# Minibinder variants against the EAF3 Tudor-knot domain

The target was the Tudor-knot domain of chromatin modification-related protein EAF3 from Kluyveromyces lactis.

Target sequence: KCLCYHGPLLYEAKVLRVYDEKNQTITSKDYKDVSIDDEKVEFDRPPEHMRQGQCYFVHYQGWKSSWDEWVGLDRIR

Starting binder sequence: SNMKYTVKELRAMFNDIQSRHNAGGDAREIADDAGDFQPILDDAMDEVVAAIRTAKGEDLEEHKRYQAALHVIGPANPYIQLQAQALLQ

Predicted complex (target, then binder):
Amino acid sequence: KCLCYHGPLLYEAKVLRVYDEKNQTITSKDYKDVSIDDEKVEFDRPPEHMRQGQCYFVHYQGWKSSWDEWVGLDRIR
Amino acid sequence: SNMKYTVKELRAMFNDIQSRHNAGGDAREIADDAGDFQPILDDAMDEVVAAIRTAKGEDLEEHKRYQAALHVIGPANPYIQLQAQALLQ
């Protein structure tokens, strides 16, 4: 669990996926250290502009999953 | 794909609620309208997320801009609802 800025407010959130910029891998509850080039995780990848840093795919508590998004460390507290 | 509402329409709907709240309008009506607006925002997010999965090129970029606009409007709406509800206490 963490706190994440969603607009102007800080919301309780869960980290569902982690992008490790150093290794260019994604980890979730279902897989660990899978390359972003692997076709099995095509839809789980961060947007290209975010791949130069650590980022996290978060779910905001109380929001539908369609609001889940990738965020950088600057948004997480 | 054809989104039910444009960004301009969603902003106008939000701006109406926000301006009525800022002007000290009827708190019950404002809270009800913000509450009714949230499912509209949720449906719009569902639609654009689905559209992004199949779109390419300029259509994809347009959908991404739509999604970004929702991430601005979406979290602001329940804040207004909460503020209006607090005035009804």
């Amino acid at each position: 669990k963490c706190l994440c800025y969603h607009g102007p407010l800080l919301y309780e959130a869960k980290v569902l996926r982690v992008y490790d910029e150093k290794n260019q891998t994604i980890t979730s509850k279902d897989y660990k250290d899978v390359s972003i080039d692997d076709e099995k995780v095509e839809f789980d990848r961060p947007p290209e502009h975010m791949r130069q840093g650590q980022c996290y795919f978060v779910h905001y508590q109380g929001w539908k999953s369609s609001w889940d998004e990738w965020v950088g460390l600057d948004r997480i507290r | 794909s054809n989104m039910k509402y444009t960004v301009k329409e969603l902003r106008a709907m939000f701006n109406d609620i926000q301006s009525r709240h800022n002007a000290g309008g009827d708190a019950r009506e404002i809270a009800d309208d913000a509450g009714d607006f949230q499912p509209i925002l949720d449906d719009a997010m569902d639609e654009v997320v689905a559209a992004i999965r199949t779109a390419k090129g300029e259509d994809l970029e347009e959908h991404k801009r739509y999604q970004a606009a929702l991430h601005v409007i979406g979290p602001a709406n329940p804040y207004i609802q909460l503020q209006a509800q607090a005035l009804l206490q």

All structures and binding effects described here were computed, and none was measured.

Variant 1. The edit p.Met45Asn, in binder helix 2, came out far behind the starting design, the initial reference, in the prediction. Methionine had rested against target Ser66 and Trp67, whereas the asparagine variant could not be placed reliably. A short polar amide was probably a poor replacement for a hydrophobic chain beside the tryptophan ring.

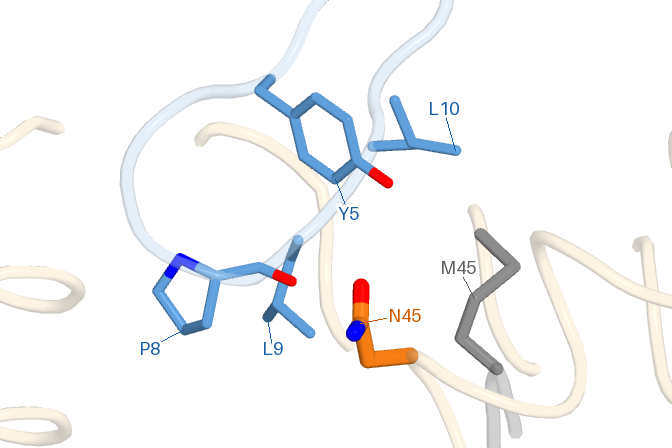
The p.Met45Asn site, with the old binder overlaid on the new pose, the old side chain gray, the new one orange, and target Tyr5, Pro8, Leu9 and Leu10 blue. In every panel, a dashed line is a polar contact in that particular model; the description keeps to bonds found in a majority of the models.

Variant 2. With p.Gly74Phe in helix 3, the binder fell far behind the reference. Glycine had only grazed target Trp63 and Trp67, and phenylalanine left the binding pose uncertain. The helix may have passed too close to these tryptophans to admit another ring.

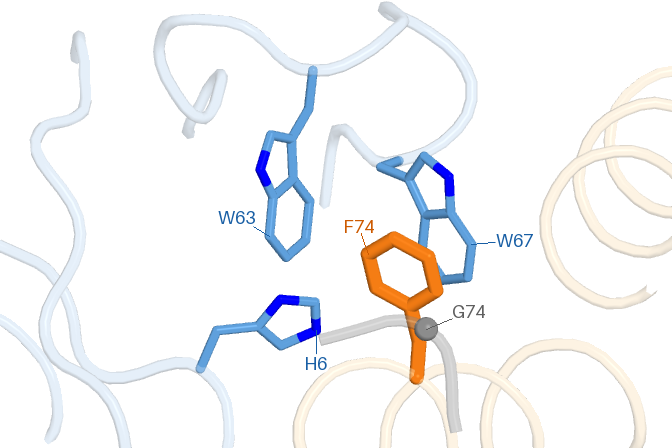
The p.Gly74Phe site with target His6, Trp63 and Trp67.

Variant 3. The prediction put p.Pro75Tyr, in helix 3, far behind. Tyrosine kept proline's contacts with target His6 and Gly7 and added Pro8, but binder Leu70 lost its contact with target Trp67. The larger ring plausibly shifted how the helix sat.

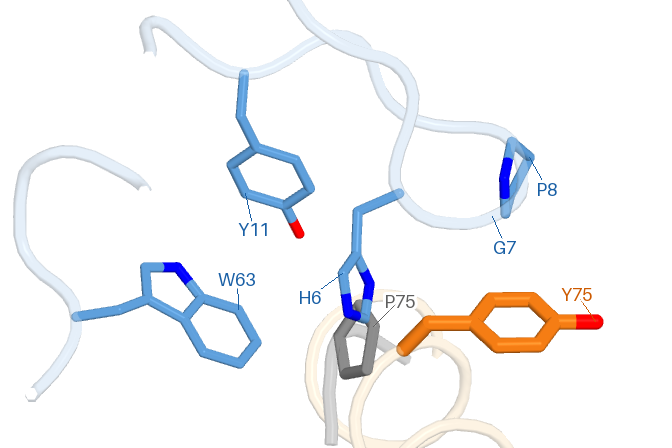
The p.Pro75Tyr site with target His6, Gly7, Pro8, Tyr11 and Trp63.

Variant 4. The helix 3 edit p.Gly74Gln came out behind. Unlike glycine, glutamine hydrogen-bonded to target His6 and packed against His6, Trp63 and Trp67. However, binder Leu41, Asp42 and Pro78 lost their packing against target Trp67, Lys64 and Trp63, respectively. Making room for the side chain apparently cost more than its contacts returned.

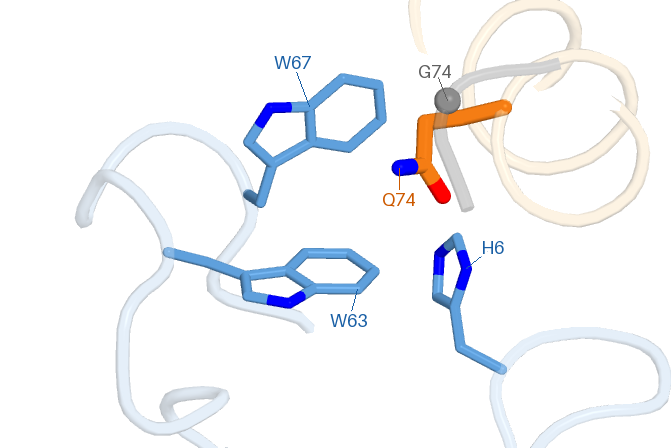
The p.Gly74Gln site with target His6, Trp63 and Trp67.

Variant 5. In helix 2, p.Met45Val finished about level with the reference and was not kept. Valine touched target Ser66 and Trp67 as methionine had. Set beside asparagine, this suggested that hydrophobic character mattered more here than length.

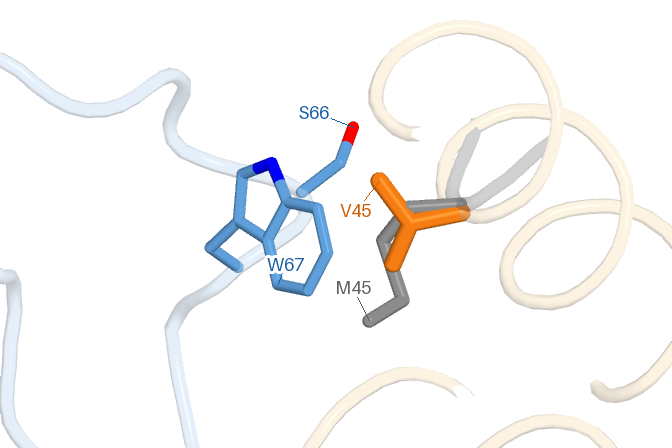
The p.Met45Val site with target Ser66 and Trp67.

Variant 6. The edit p.Tyr79His, in helix 3, left the prediction essentially unchanged, and tyrosine stayed. Either ring lay against target Leu9, so that contact did not seem to require tyrosine. Binder Arg53 also reached target Phe43, with no evident net benefit.

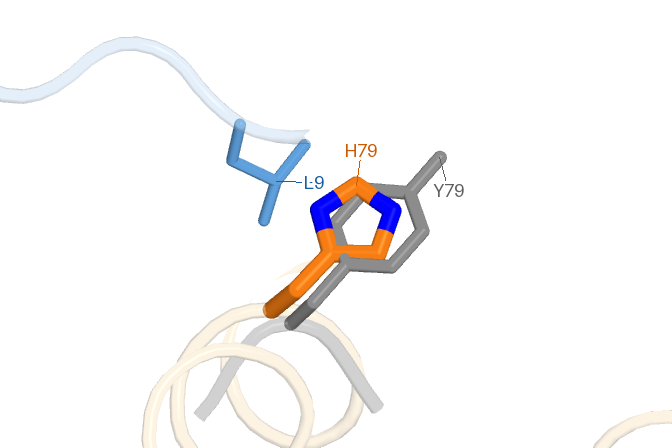
The p.Tyr79His site with target Leu9.

Variant 7. Carrying p.His71Gln in helix 3, the binder came out far behind. Histidine had packed against target Trp67 and Glu69, but glutamine gave no dependable pose. The neutral amide may have been unable to replace the ring's packing against these residues.

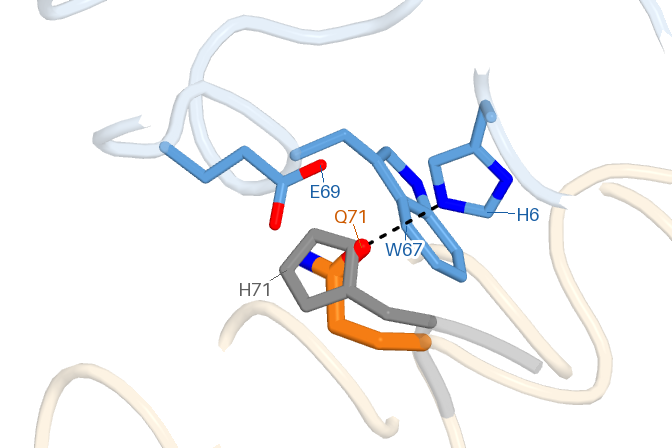
The p.His71Gln site with target His6, Trp67 and Glu69.

Variant 8. The helix 2 edit p.Met45Trp landed far behind in the prediction. Methionine's fit against target Ser66 and Trp67 gave way to an uncertain placement of the binder. Since valine had been tolerated, the likely problem was the bulk of the indole.

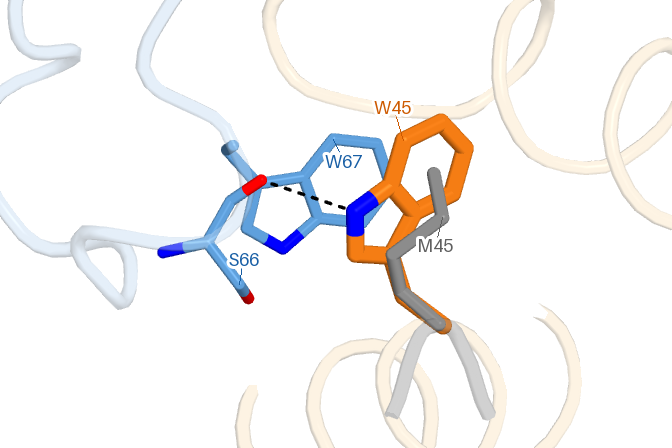
The p.Met45Trp site with target Ser66 and Trp67, the old binder overlaid on the new pose.

Variant 9. With p.His71Tyr in helix 3, the binder ran about level, and the reference stood. Tyrosine preserved the packing against target Trp67 and Glu69 and added a hydrogen bond to the Asp68 backbone. Binder Arg53 gained contact with target Phe43, while binder Leu41 and Val49 parted from target Trp67 and Ser66, respectively. Gains and losses may have cancelled.

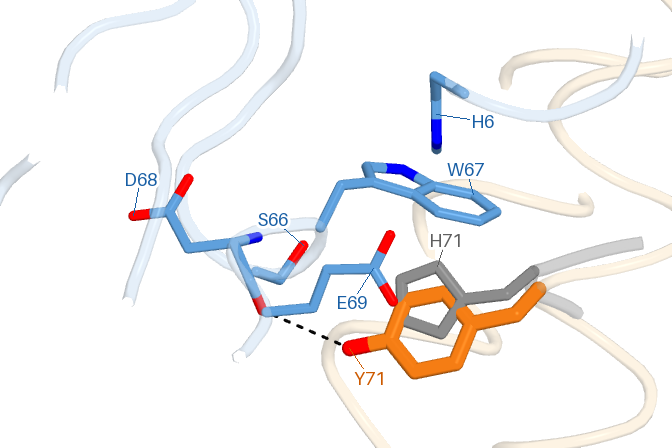
The p.His71Tyr site with target His6, Ser66, Trp67, Asp68 and Glu69.

Variant 10. The edit p.Arg53Tyr, in helix 2, came out far behind. Arginine had made no consistent target contact in the reference, yet the tyrosine variant had no trustworthy pose. The contacts did not explain this result.

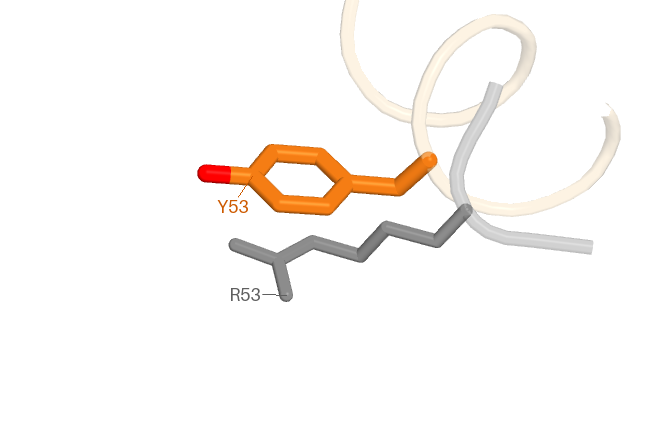
The p.Arg53Tyr site, the old binder overlaid on the new pose, with no target residue near enough to draw.

Variant 11. In helix 3, p.Pro78His came out ahead in the prediction. Proline had packed only against target Trp63. Histidine retained that contact and also met target Tyr11 through packing and a hydrogen bond, as a polar aromatic ring can. Either these contacts or the removal of proline from a helix could have helped. This variant became the reference.

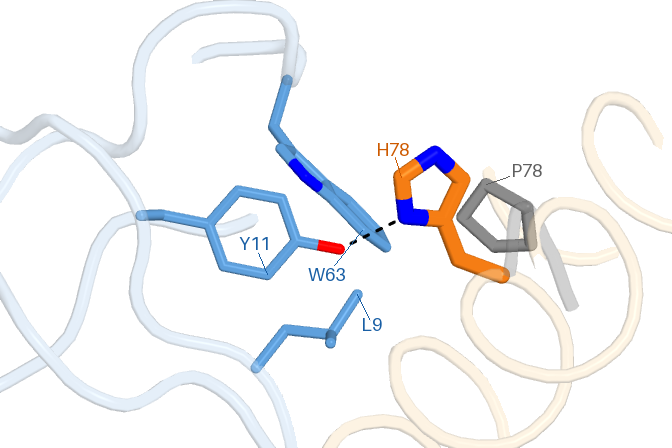
The p.Pro78His site with target Leu9, Tyr11 and Trp63.

Variant 12. The helix 2 edit p.Leu41Met was about even with the new reference and was not carried forward. Methionine took over leucine's contact with target Trp67, although binder Val49 lost touch with target Ser66. Both hydrophobic side chains appeared adequate beside the indole.

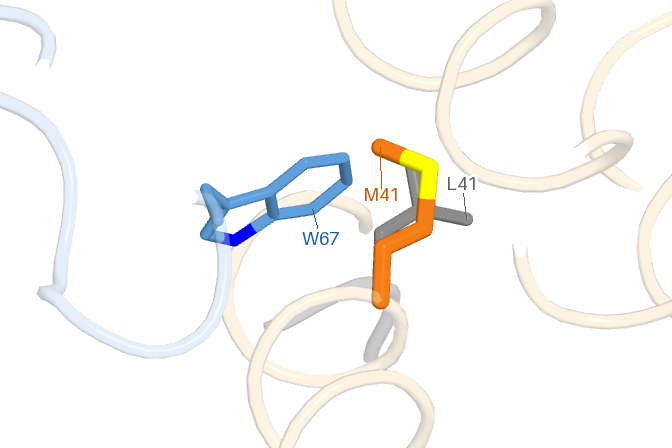
The p.Leu41Met site with target Trp67.

Variant 13. The prediction placed p.Gly74Tyr, in helix 3, far behind. Tyrosine pressed against target Trp63 and Trp67, which glycine had only brushed, and binder His78 and Leu82 gained packing with target Leu9. Meanwhile, binder Leu41, Asp42 and His78 lost their packing with target Trp67, Lys64 and Trp63, respectively. As with glutamine, added bulk seemed to displace the surrounding interface.

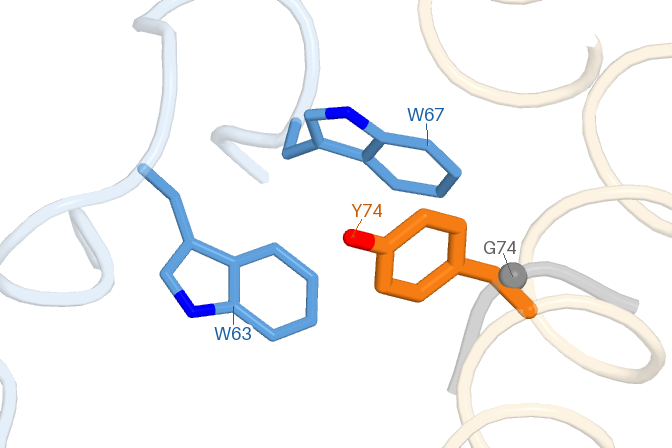
The p.Gly74Tyr site with target Trp63 and Trp67.

Variant 14. With p.His71Arg in helix 3, the binder moved ahead in the prediction. Where histidine had simply packed against target Trp67 and Glu69, arginine hydrogen-bonded to the backbone of Trp67 and Asp68 and added a salt bridge to its packing with Glu69. Its long, positively charged side chain probably suited this acidic patch well enough to outweigh a lost contact between binder Leu41 and target Trp67. The reference now carried Arg71 and His78.

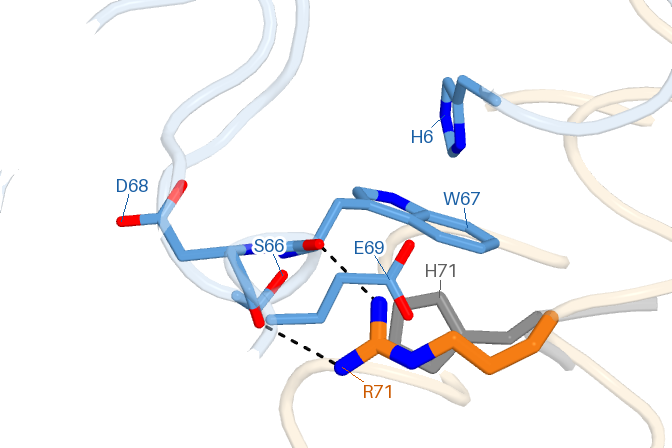
The p.His71Arg site with target His6, Ser66, Trp67, Asp68 and Glu69.

Variant 15. The helix 3 edit p.Tyr79Phe roughly tied with the reference and was not adopted. Tyrosine by now touched both target Pro8 and Leu9, and phenylalanine did the same. The hydroxyl appeared dispensable against this nonpolar pair.

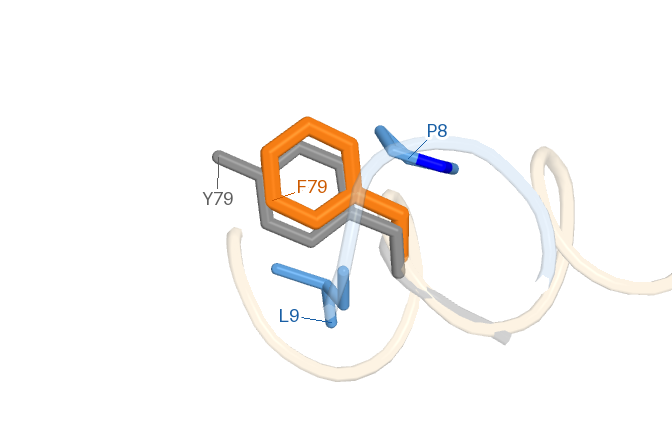
The p.Tyr79Phe site with target Pro8 and Leu9.

Variant 16. The edit p.His78Thr, in helix 3, came out ahead. Threonine stayed against target Trp63 but gave up histidine's hydrogen bond and packing with target Tyr11, so the contacts did not account for the gain. The Tyr11 bond was evidently not essential, and histidine's earlier advantage may have come partly from replacing proline. Thr78 joined Arg71 in the reference.

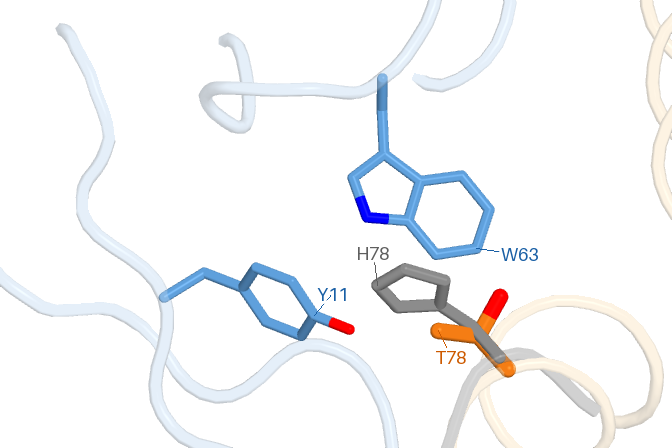
The p.His78Thr site with target Tyr11 and Trp63.

Variant 17. Further along helix 3, p.Leu82Ala fell behind in the prediction. Leucine had made only glancing contact with target Leu9, and alanine made no lasting contact at all. That light hydrophobic touch may have mattered, or leucine may have supported the binder's own fold.

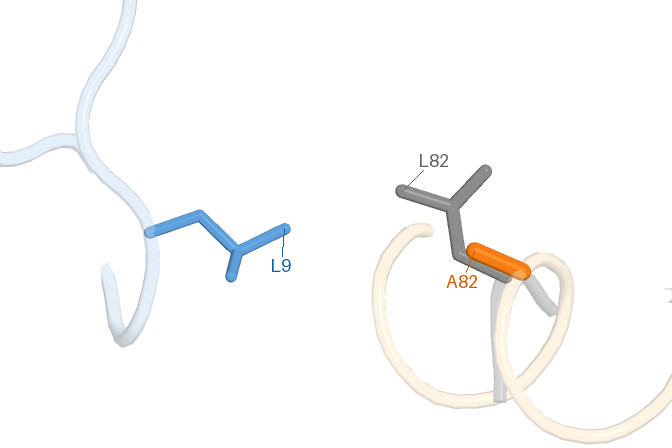
The p.Leu82Ala site with target Leu9.

Variant 18. With p.Tyr79Leu in helix 3, the prediction stayed about level, and tyrosine was again retained. Leucine covered the same target residues, Pro8 and Leu9, suggesting that this packing did not need an aromatic ring.

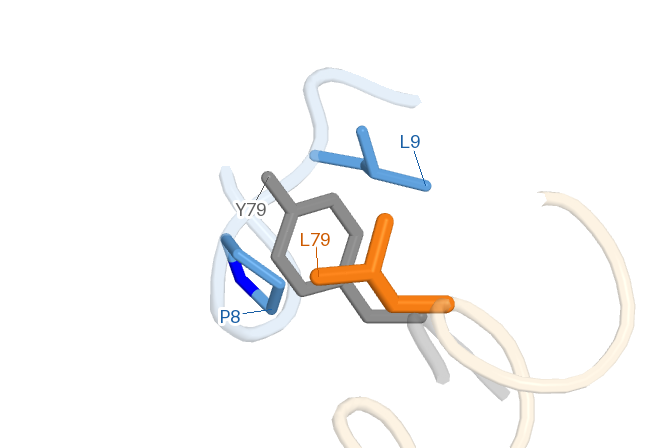
The p.Tyr79Leu site with target Pro8 and Leu9.

Variant 19. Repeated on the reference containing Arg71 and Thr78, p.Pro75Tyr came out far behind. Proline had sat against target His6 and Gly7. Tyrosine instead packed against target His6, Tyr11, Tyr60 and Trp63, with a backbone hydrogen bond to Tyr11 and another hydrogen bond to Glu69, and binder Arg71 gained contact with target His6. However, binder Gln38, Leu70 and Tyr79 lost their contacts with target Trp63, Trp67 and Pro8, respectively. Both tyrosine variants at this position lost the Leu70 contact, consistent with a large ring unseating the helix.

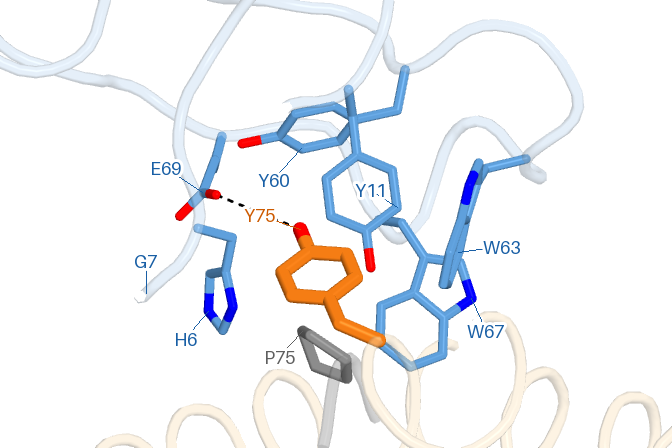
The p.Pro75Tyr site with target His6, Gly7, Tyr11, Tyr60, Trp63, Trp67 and Glu69.

The best design overall was variant 16, which differed from the start by p.His71Arg and p.Pro78Thr, the latter reached by way of histidine. It came out far ahead of the starting design in the prediction, and its interface was modelled with confidence.

Final binder sequence: SNMKYTVKELRAMFNDIQSRHNAGGDAREIADDAGDFQPILDDAMDEVVAAIRTAKGEDLEEHKRYQAALRVIGPANTYIQLQAQALLQ

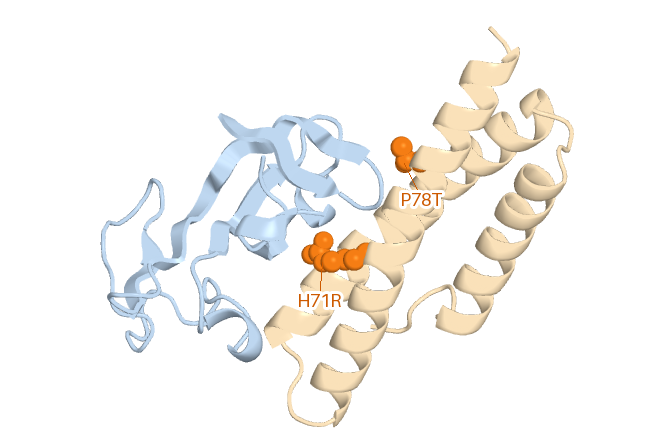
The whole final complex, with the target pale blue, the binder pale orange and the side chains that differ from the start as orange spheres.

Taken together, the predictions favored a binder that fitted two helices closely around target Trp63 and Trp67. Binder Leu41, Met45 and Leu70 supplied hydrophobic packing against target Trp67, while binder Gln38 and Thr78 met target Trp63. Binder Asp42 hydrogen-bonded to target Trp67, and binder Asp46 formed a salt bridge with target Lys64 and a hydrogen bond with target Ser66, which binder Val49 also touched. Binder positions 38, 42, 46, 49 and 70 were never edited, so their preferences remained untested.

Among the edited binder positions, the predictions preferred arginine at 71, facing target Glu69 and the nearby backbone, and threonine at 78, where histidine had already improved on proline. Moderately sized hydrophobic side chains suited position 41 (leucine or methionine) and position 45 (methionine or valine). Position 79 accepted tyrosine, histidine, phenylalanine or leucine against target Leu9, and Gly74 and Pro75 fared best left compact.

The predictions disfavored added bulk at binder positions 74 and 75, asparagine or tryptophan at 45, glutamine at 71, tyrosine at 53 and alanine at 82. Extra contacts alone did not improve predicted binding, particularly when they came at the expense of the existing packing around the target's Trp63 and Trp67.